Substitutions in a nanobody against integration host factor subunit beta

The target is bacterial integration host factor subunit beta: MTRSDLINRLCQLHPEMDHQLIEGAVSIFFLEIVSTLQRDDRVELRGLGSFCLRKREKRMARNPKTGEPVPVEEKWIPFFKAGKKLRVAINQKSPS

The starting nanobody, numbered sequentially along its chain: QVQLVETGGGLVQAGGSLRLSCAASGRTSSIKLMAWFRQAPGTEREFVALISRQGIALYADSVKGRFVISRDNDKNMAYLQMNSLKSEDTAIYYCGAAVGLDILAISKESLYDYWGQGTQVTVSS

Modelled complex:
């Protein structure tokens, strides 16, 4: 799902909201995540959880075409931690 | 905790201009959004404008092109420049601050955790 796909989907699901308001809110959302992670801070998303940085360790992987070992360098990746409300919701059975 | 204080309200003739200020104090580094809402008698509090700490401003349709929101992060201030004022702009204006984000609630008062006490704006014909 691209940024444009997200905006279009939100506009379809929420026709009562102005399109430019949704587009701007999506932009604020992603810029805040990027800015906060650059500061090595946490981003709270109400009702969902938080984003933070996690270090992915250096490792050896294999080239799928040749089978040869290829080093994968350590790097920082965004990590989402689901909040209690979201964890409860995704574990409930229908029609709860 | 965050405290917000609005200033700059008053009486102004239609077509005139007014500038509102909102001073934030306390734990201000946690603020993601600052916003202005307004409430006329007998109505619910309605969204006017918001600004992110990166400076992205969003407006209600009713004020686009007439109002400008700005923010000074160093002074922990938000400003609302209101131009071409109309009688329907008469309301109590509230400054709100949010410490979290929700795309679908960005224009809803429920997203905003802290509020000032409001400042009256009256536009006379």
């Amino acid at each position: 799902m691209t940024r444009s796909d997200l905006i279009n989907r939100l506009c379809q699901l929420h026709p009562e909201m102005d399109h430019q308001l949704i587009e701007g809110a999506v932009s604020i959302f992603f810029l805040e995540i990027v800015s906060t992670l650059q500061r090595d801070d946490r981003v709270e998303l109400r009702g969902l959880g938080s984003f933070c940085l996690r270090k992915r360790e250096k490792r050896m992987a294999r080239n799928p075409k040749t089978g040869e070992p290829v080093p994968v360098e350590e790097k920082w990746i965004p990590f989402f931690k689901a909040g209690k409300k979201l964890r409860v919701a995704i574990n409930q059975k229908s029609p709860s | 905790q965050v405290q917000l204080v609005e200033t700059g309200g008053g009486l102004v003739q239609a077509g005139g201009s007014l500038r509102l200020s909102c001073a934030a104090s306390g734990r201000t580094s946690s603020i993601k959004l600052m916003a202005w809402f307004r409430q006329a008698p007998g109505t619910e509090r309605e969204f006017v404008a918001l600004i992110s700490r990166q400076g992205i401003a969003l407006y209600a349709d009713s004020v686009k092109g007439r109002f400008v929101i700005s923010r000074d992060n160093d002074k922990n201030m938000a400003y609302l420049q209101m131009n071409s004022l109309k009688s329907e702009d008469t309301a109590i204006y509230y400054c709100g601050a949010a410490v979290g984000l929700d795309i679908l609630a960005i224009s809803k008062e429920s997203l905003y955790d802290y509020w000032g006490q409001g400042t009256q704006v009256t536009v006379s014909s």

Every gain, loss or lack of change described here is a computational estimate, as is every structure, and none has been measured.

The first mutant changes leucine 50 to glutamate and serine 52 to aspartate in the nanobody's CDR2. Ser52 rests against the target's Ile28, which Leu50 only grazes. Predicted affinity decreases sharply from that of the starting design, our initial reference. No reliable pose emerges, but two carboxylates beside a hydrophobic side chain are probably costly to bury.

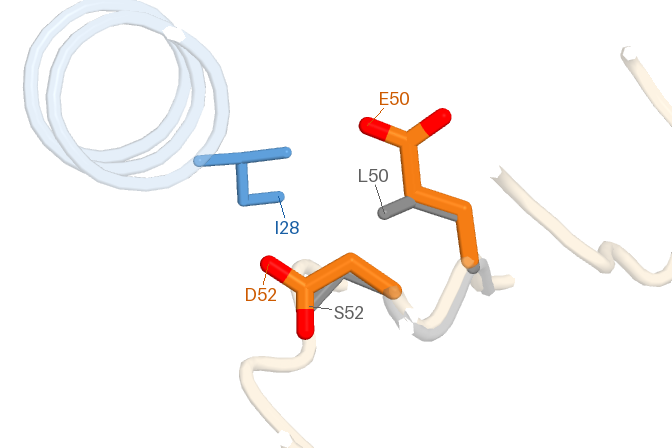
Leucine 50 to glutamate and serine 52 to aspartate near target Ile28, laid onto the earlier pose, with old side chains gray, new ones orange and target residues blue. In every panel, a dashed line is a polar contact in that particular model; the text counts only contacts that most of the models share.

Next come arginine 53 to asparagine in CDR2 and leucine 101 to aspartate in CDR3. Arg53 forms a salt bridge with target Glu32, though it also lies near the like-charged Arg39, and Leu101 packs against that same glutamate. This is a much poorer predicted binder, and its placement is uncertain. Removing a positive partner for Glu32 and adding a negative neighbor could each hurt.

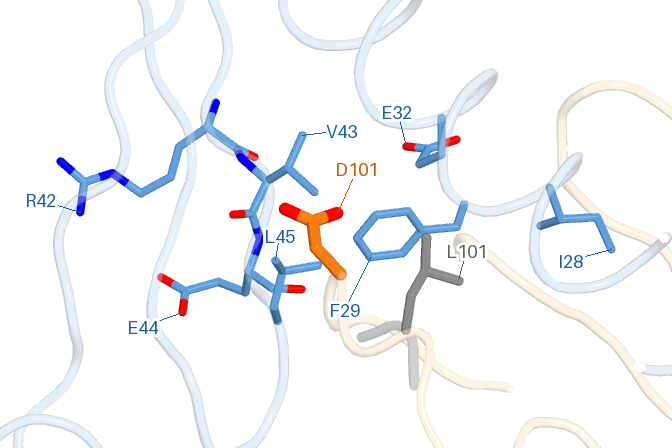
Leucine 101 to aspartate, laid onto the earlier pose, near target Phe29, Glu32, Val43 and Leu45.

Another mutant combines isoleucine 56 to valine with leucine 101 to glutamine. Ile56, in CDR2, lies against the target's Ser27, Ile28 and Leu31, while Leu101 meets Glu32. Again predicted affinity decreases greatly, with no trustworthy pose. Both substitutions reduce hydrophobic surface, and this pair alone cannot tell us which matters.

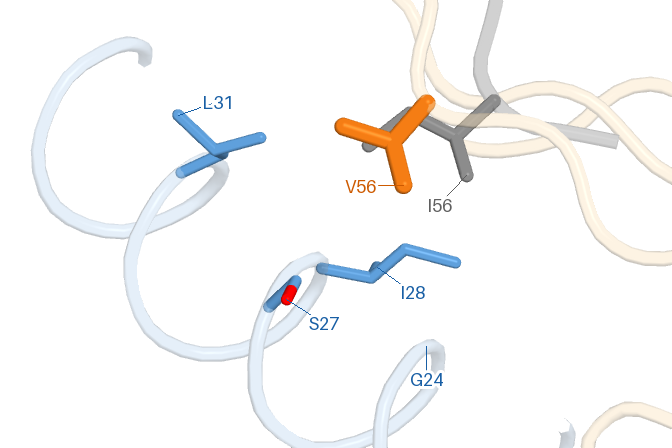
Isoleucine 56 to valine beside target Ser27, Ile28 and Leu31.

Now isoleucine 56 to valine is paired with glutamine 54 to asparagine, also in CDR2, where Gln54 hydrogen bonds to target Glu32. The result is a far better predicted binder and becomes the reference. Asn54 hydrogen bonds to the target's Glu32, Ser35 and Leu31 backbone, while Val56 keeps only Ile28. The nanobody's Lys32 shifts toward target Thr36 and the Arg42 backbone, and Arg53 gives up its salt bridge. The shorter amide may let the loop sit closer to the helix, although neither substitution is tested alone. Since valine is acceptable here, Gln101 is the likelier problem in the previous mutant.

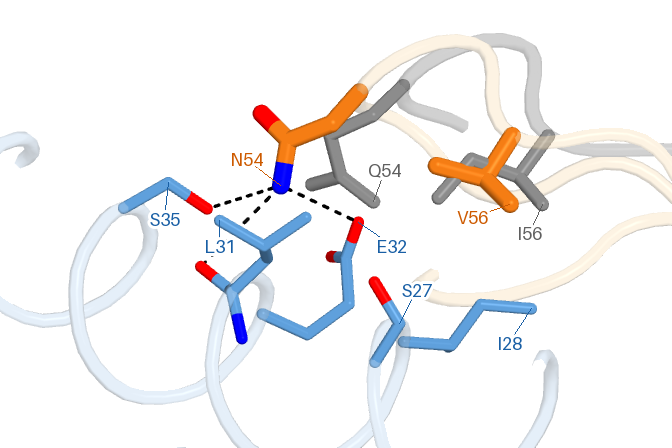
Glutamine 54 to asparagine and isoleucine 56 to valine with target Ile28, Leu31, Glu32 and Ser35.

In CDR3, Leu104 packs against target His14. Changing leucine 104 to tyrosine gives a large decrease in predicted affinity. There is no dependable pose to inspect, but a rigid ring with a polar tip may fit poorly where a branched aliphatic chain sat.

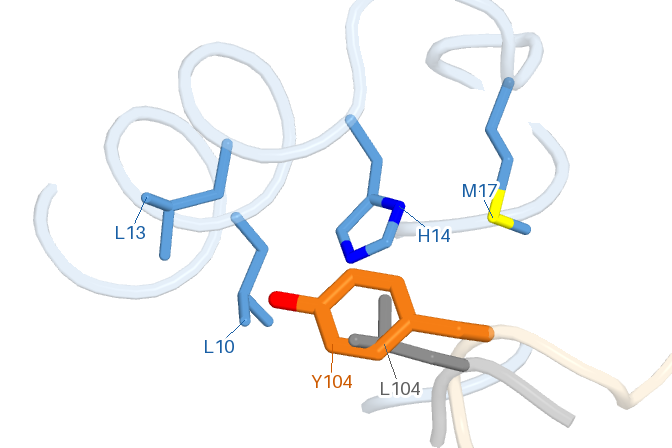
Leucine 104 to tyrosine near target Leu10, Leu13, His14 and Met17.

The following mutant has leucine 104 to histidine along with leucine 58 to asparagine. Leu104 meets target His14, and Leu58, in CDR2, covers Leu21, Gly24 and Ile28. It is a far poorer predicted binder that cannot be placed with confidence. Making two hydrophobic contacts polar probably weakens the packing, though their separate costs are unknown.

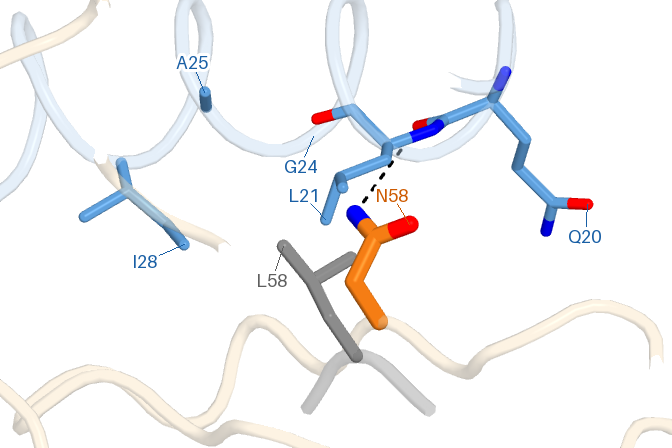
Leucine 58 to asparagine beside target Leu21, Gly24 and Ile28.

Then comes leucine 101 to isoleucine. In the current reference, Leu101 sits among the target's Phe29, Glu32, Val43 and Leu45, and its backbone hydrogen bonds to those of Glu44 and Arg46. Predicted affinity decreases. Ile101 retains Phe29 and Glu32 but loses the contacts along the strand, while the nanobody's Lys32 and Arg53 return to target Glu32. Since the two side chains are isomers, shape is the likely cause: branching next to the backbone may spoil both reach and backbone pairing.

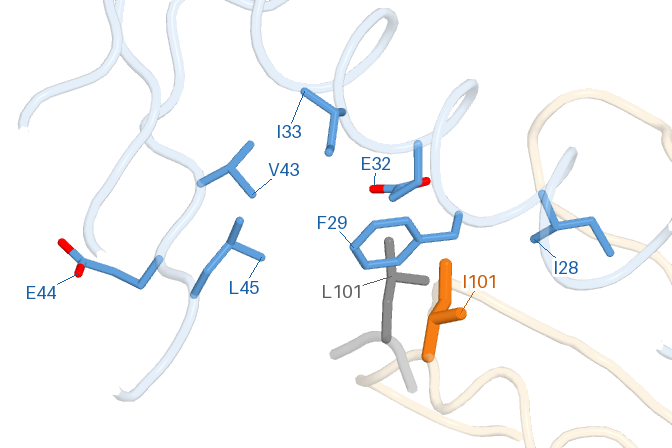
Leucine 101 to isoleucine among target Phe29, Glu32, Val43 and Leu45.

The next pair is lysine 32 to glutamate in CDR1 and asparagine 54 to isoleucine. Lys32 touches target Thr36, Val43 and the Arg42 backbone, close to the positive Arg39, and Asn54 bonds to Leu31, Glu32 and Ser35. Predicted affinity is about the same, so the reference stays. The new glutamate keeps Val43 but sits near the target's own Glu32, trading one like-charge neighbor for another. Ile54 packs on Leu31 and Glu32 and keeps a backbone hydrogen bond. Packing may compensate for the lost polar bonds, or the two substitutions may offset each other.

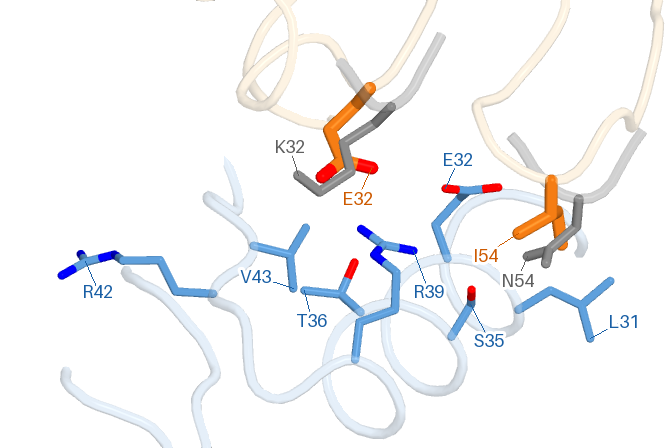
Lysine 32 to glutamate and asparagine 54 to isoleucine near target Leu31, Glu32, Ser35, Arg39 and Val43.

Leucine 101 to tyrosine puts a ring in place of the side chain lodged between target Phe29 and Leu45. This mutant is a much poorer predicted binder. Tyr101 lies along the helix at Ala25, Ile28 and Phe29, bonding to the Ala25 backbone, and the strand contacts disappear. The ring seems too large for the leucine's site.

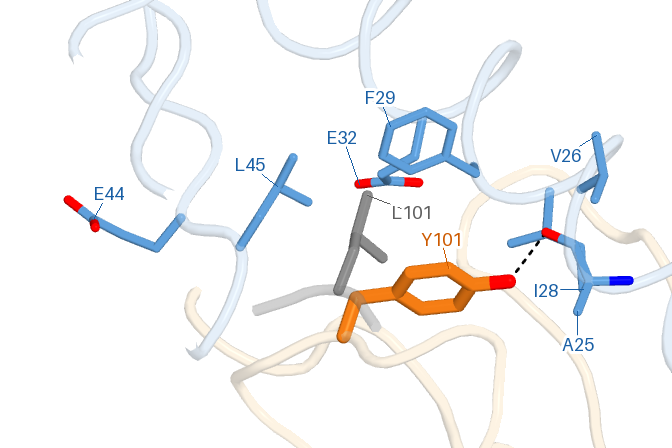
Leucine 101 to tyrosine with target Ala25, Ile28, Phe29 and Leu45.

Alanine 57 to proline alters a CDR2 residue that has no consistent contact with the target. Predicted affinity increases, and this becomes the reference. Proline makes no steady contact either, and framework Lys64 loses its salt bridge to target Asp18, so the contacts do not explain the gain. Proline may stiffen the backbone between Val56 and Leu58 in a useful shape.

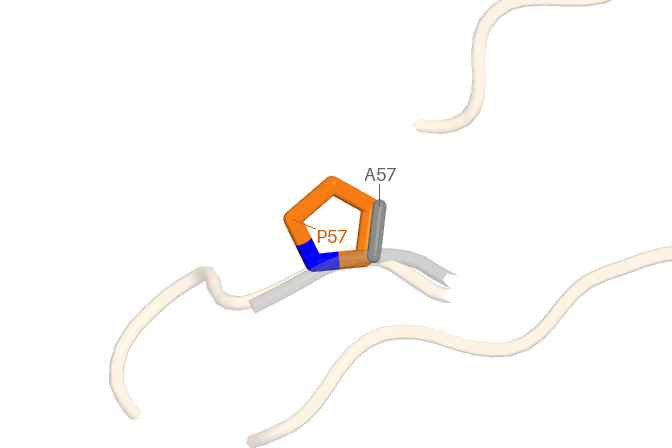
Alanine 57 to proline, with no target residue close enough to draw.

Serine 107 to threonine adds a methyl group to a CDR3 residue touching target Leu21. Predicted affinity is essentially unchanged, and serine is kept. Thr107 makes the same contact, suggesting that the methyl is accommodated but adds little.

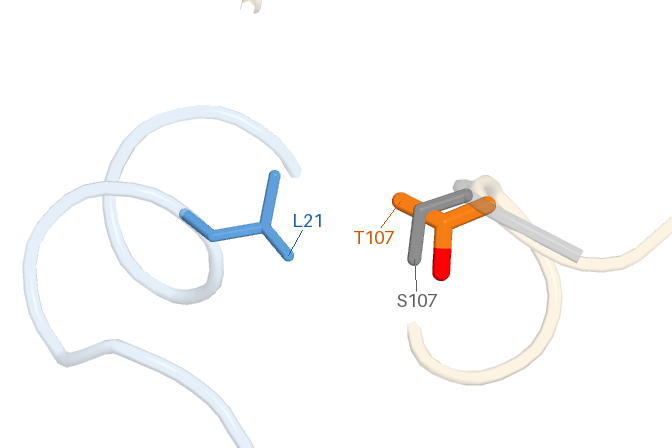
Serine 107 to threonine beside target Leu21.

Later in CDR3, Asp113 forms a salt bridge with target Arg46. With aspartate 113 to glycine, the nanobody is a poorer predicted binder. Glycine has no lasting contact, and the interface shifts: Lys32 leaves target Thr36 and Val43, while Arg53 pairs with Glu32 again. The salt bridge probably helps hold CDR3 in position, and glycine's flexibility may add to the cost.

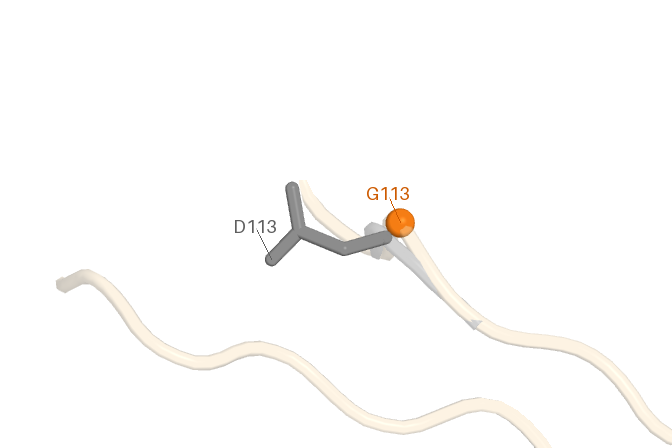
Aspartate 113 to glycine, with the old binder laid onto the new pose and no target residue close enough to draw.

Leucine 33 to asparagine is then combined with leucine 101 to tyrosine. Leu33, in CDR1, just brushes target Ile28, while Leu101 bridges the helix and strand. Predicted affinity decreases steeply. Asn33 remains a marginal contact, and Tyr101 now packs against and hydrogen bonds to target Glu32, again missing the strand. The tyrosine was very costly alone, so it could account for this result.

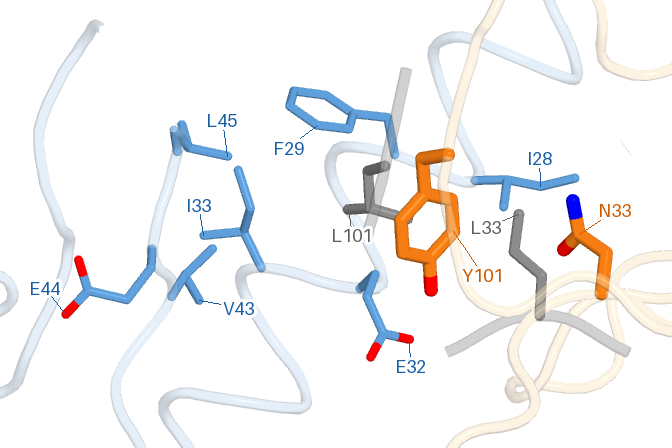
Leucine 33 to asparagine and leucine 101 to tyrosine near target Ile28, Phe29, Glu32 and Leu45.

Asparagine 54 to tryptophan replaces the small amide bonded to target Leu31, Glu32 and Ser35. The mutant is a far poorer predicted binder. Trp54 packs on Leu31 and Ser35 and still bonds to Glu32, but the other hydrogen bonds go, and the nanobody's Lys32 loses Thr36 and Val43. Since isoleucine was tolerated here in a double mutant, bulk is a likelier cause than hydrophobicity.

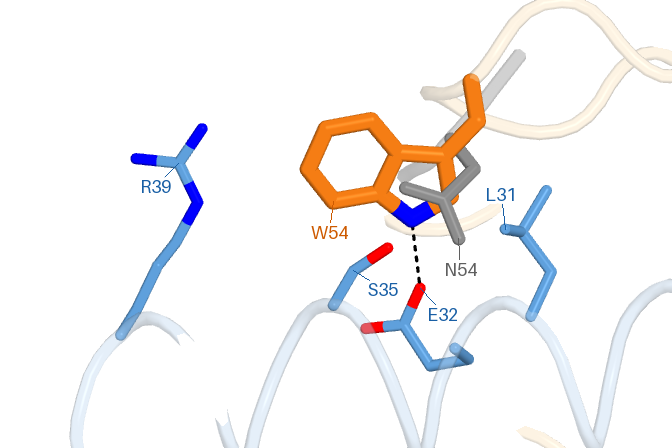
Asparagine 54 to tryptophan with target Leu31, Glu32, Ser35 and Arg39.

Valine 56 to leucine comes together with aspartate 102 to serine. Val56 packs against target Ile28, and Asp102, in CDR3, against Arg46. This is a better predicted binder and takes over as the reference. Leu56 still meets Ile28, while Ser102 only skims Phe29 and Arg46. Leucine may cover Ile28 more fully, or serine may ease crowding, but the contacts give no clear explanation and neither is isolated.

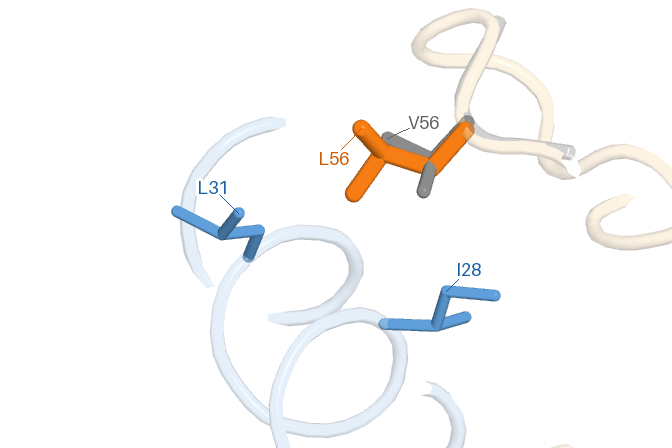
Valine 56 to leucine beside target Ile28 and Leu31.

Gly100, in CDR3, makes only glancing contact with target Glu44 and Arg46. On changing glycine 100 to glutamate, predicted affinity decreases a great deal. That happens even though Glu100 packs against Arg46 and forms a salt bridge with it. Perhaps the loop needs glycine's backbone freedom next to Leu101, or the new charge is uncomfortable near target Glu44.

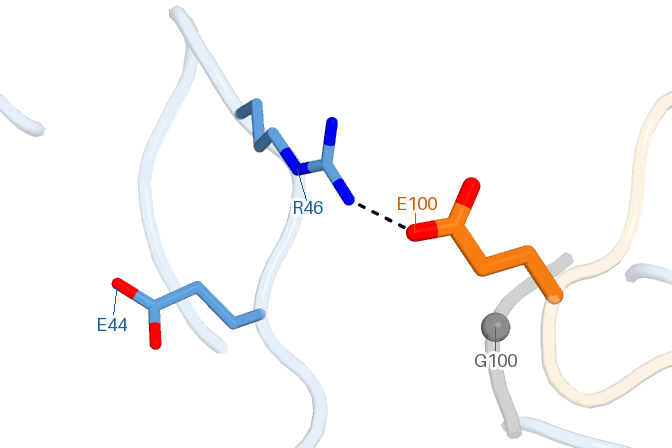
Glycine 100 to glutamate near target Glu44 and Arg46.

Serine 102 to leucine enlarges the residue lightly touching target Phe29 and Arg46. It makes a much poorer predicted binder. Leu102 finds no stable contact, and although the nanobody's Leu104 gains target Leu10, Asn54 loses a hydrogen bond to Glu32. With both aspartate and serine acceptable, this position appears to suit a short polar side chain.

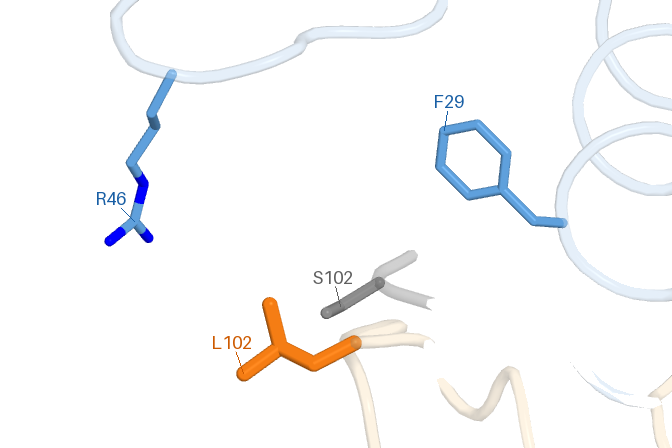
Serine 102 to leucine near target Phe29 and Arg46.

Leucine 58 to tyrosine changes the side chain covering target Leu21, Gly24 and Ile28. Predicted affinity decreases. Tyr58 keeps Leu21 and hydrogen bonds to Asp18, and the nanobody's Ile103 picks up target Leu10, but the packing of position 58 on Gly24 and Ile28 is gone. A new polar bond apparently does not repay the loss of a snug fit against the helix.

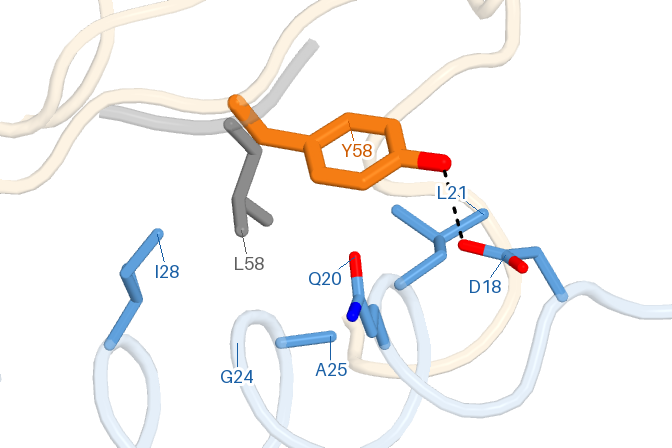
Leucine 58 to tyrosine with target Asp18, Leu21, Gly24 and Ile28.

The best design overall carries Asn54, Leu56, Pro57 and Ser102, and is a far better predicted binder than the start. Its sequence is: QVQLVETGGGLVQAGGSLRLSCAASGRTSSIKLMAWFRQAPGTEREFVALISRNGLPLYADSVKGRFVISRDNDKNMAYLQMNSLKSEDTAIYYCGAAVGLSILAISKESLYDYWGQGTQVTVSS

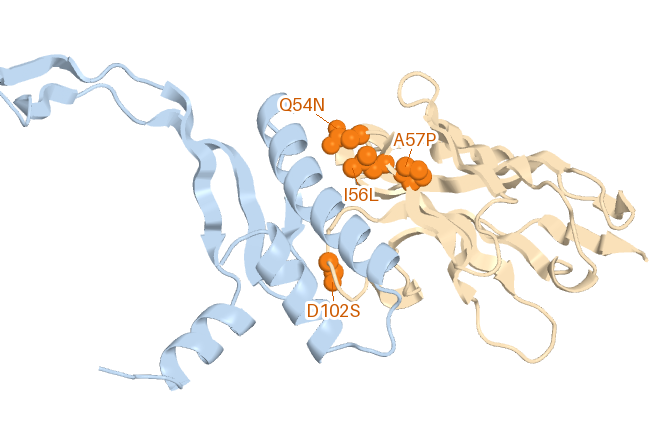
The final complex, with the target pale blue, the nanobody pale orange and side chains that differ from the start as orange spheres.

For this target, the predictions favor aliphatic side chains along the helix face from Leu21 to Phe29, supplied by the nanobody's Leu56, Leu58, Ile103 and Ile106, with Leu104 reaching target His14 and Met17. Position 101 prefers leucine over every alternative tried, packing against target Phe29, Val43 and Leu45 while its backbone pairs with Glu44 and Arg46. Around that core, they favor a compact residue at 54, with asparagine bonding to target Leu31, Glu32 and Ser35, and an aspartate at 113 facing Arg46. Proline suits 57, glycine suits 100, and a short polar residue suits 102.

They disfavor aromatic rings at 54, 58, 101 and 104 and, judging from double mutants, acidic groups beside target Ile28 and polar replacements for the packing leucines. A new hydrogen bond or salt bridge is not enough to raise predicted affinity when the side chain providing it fits poorly.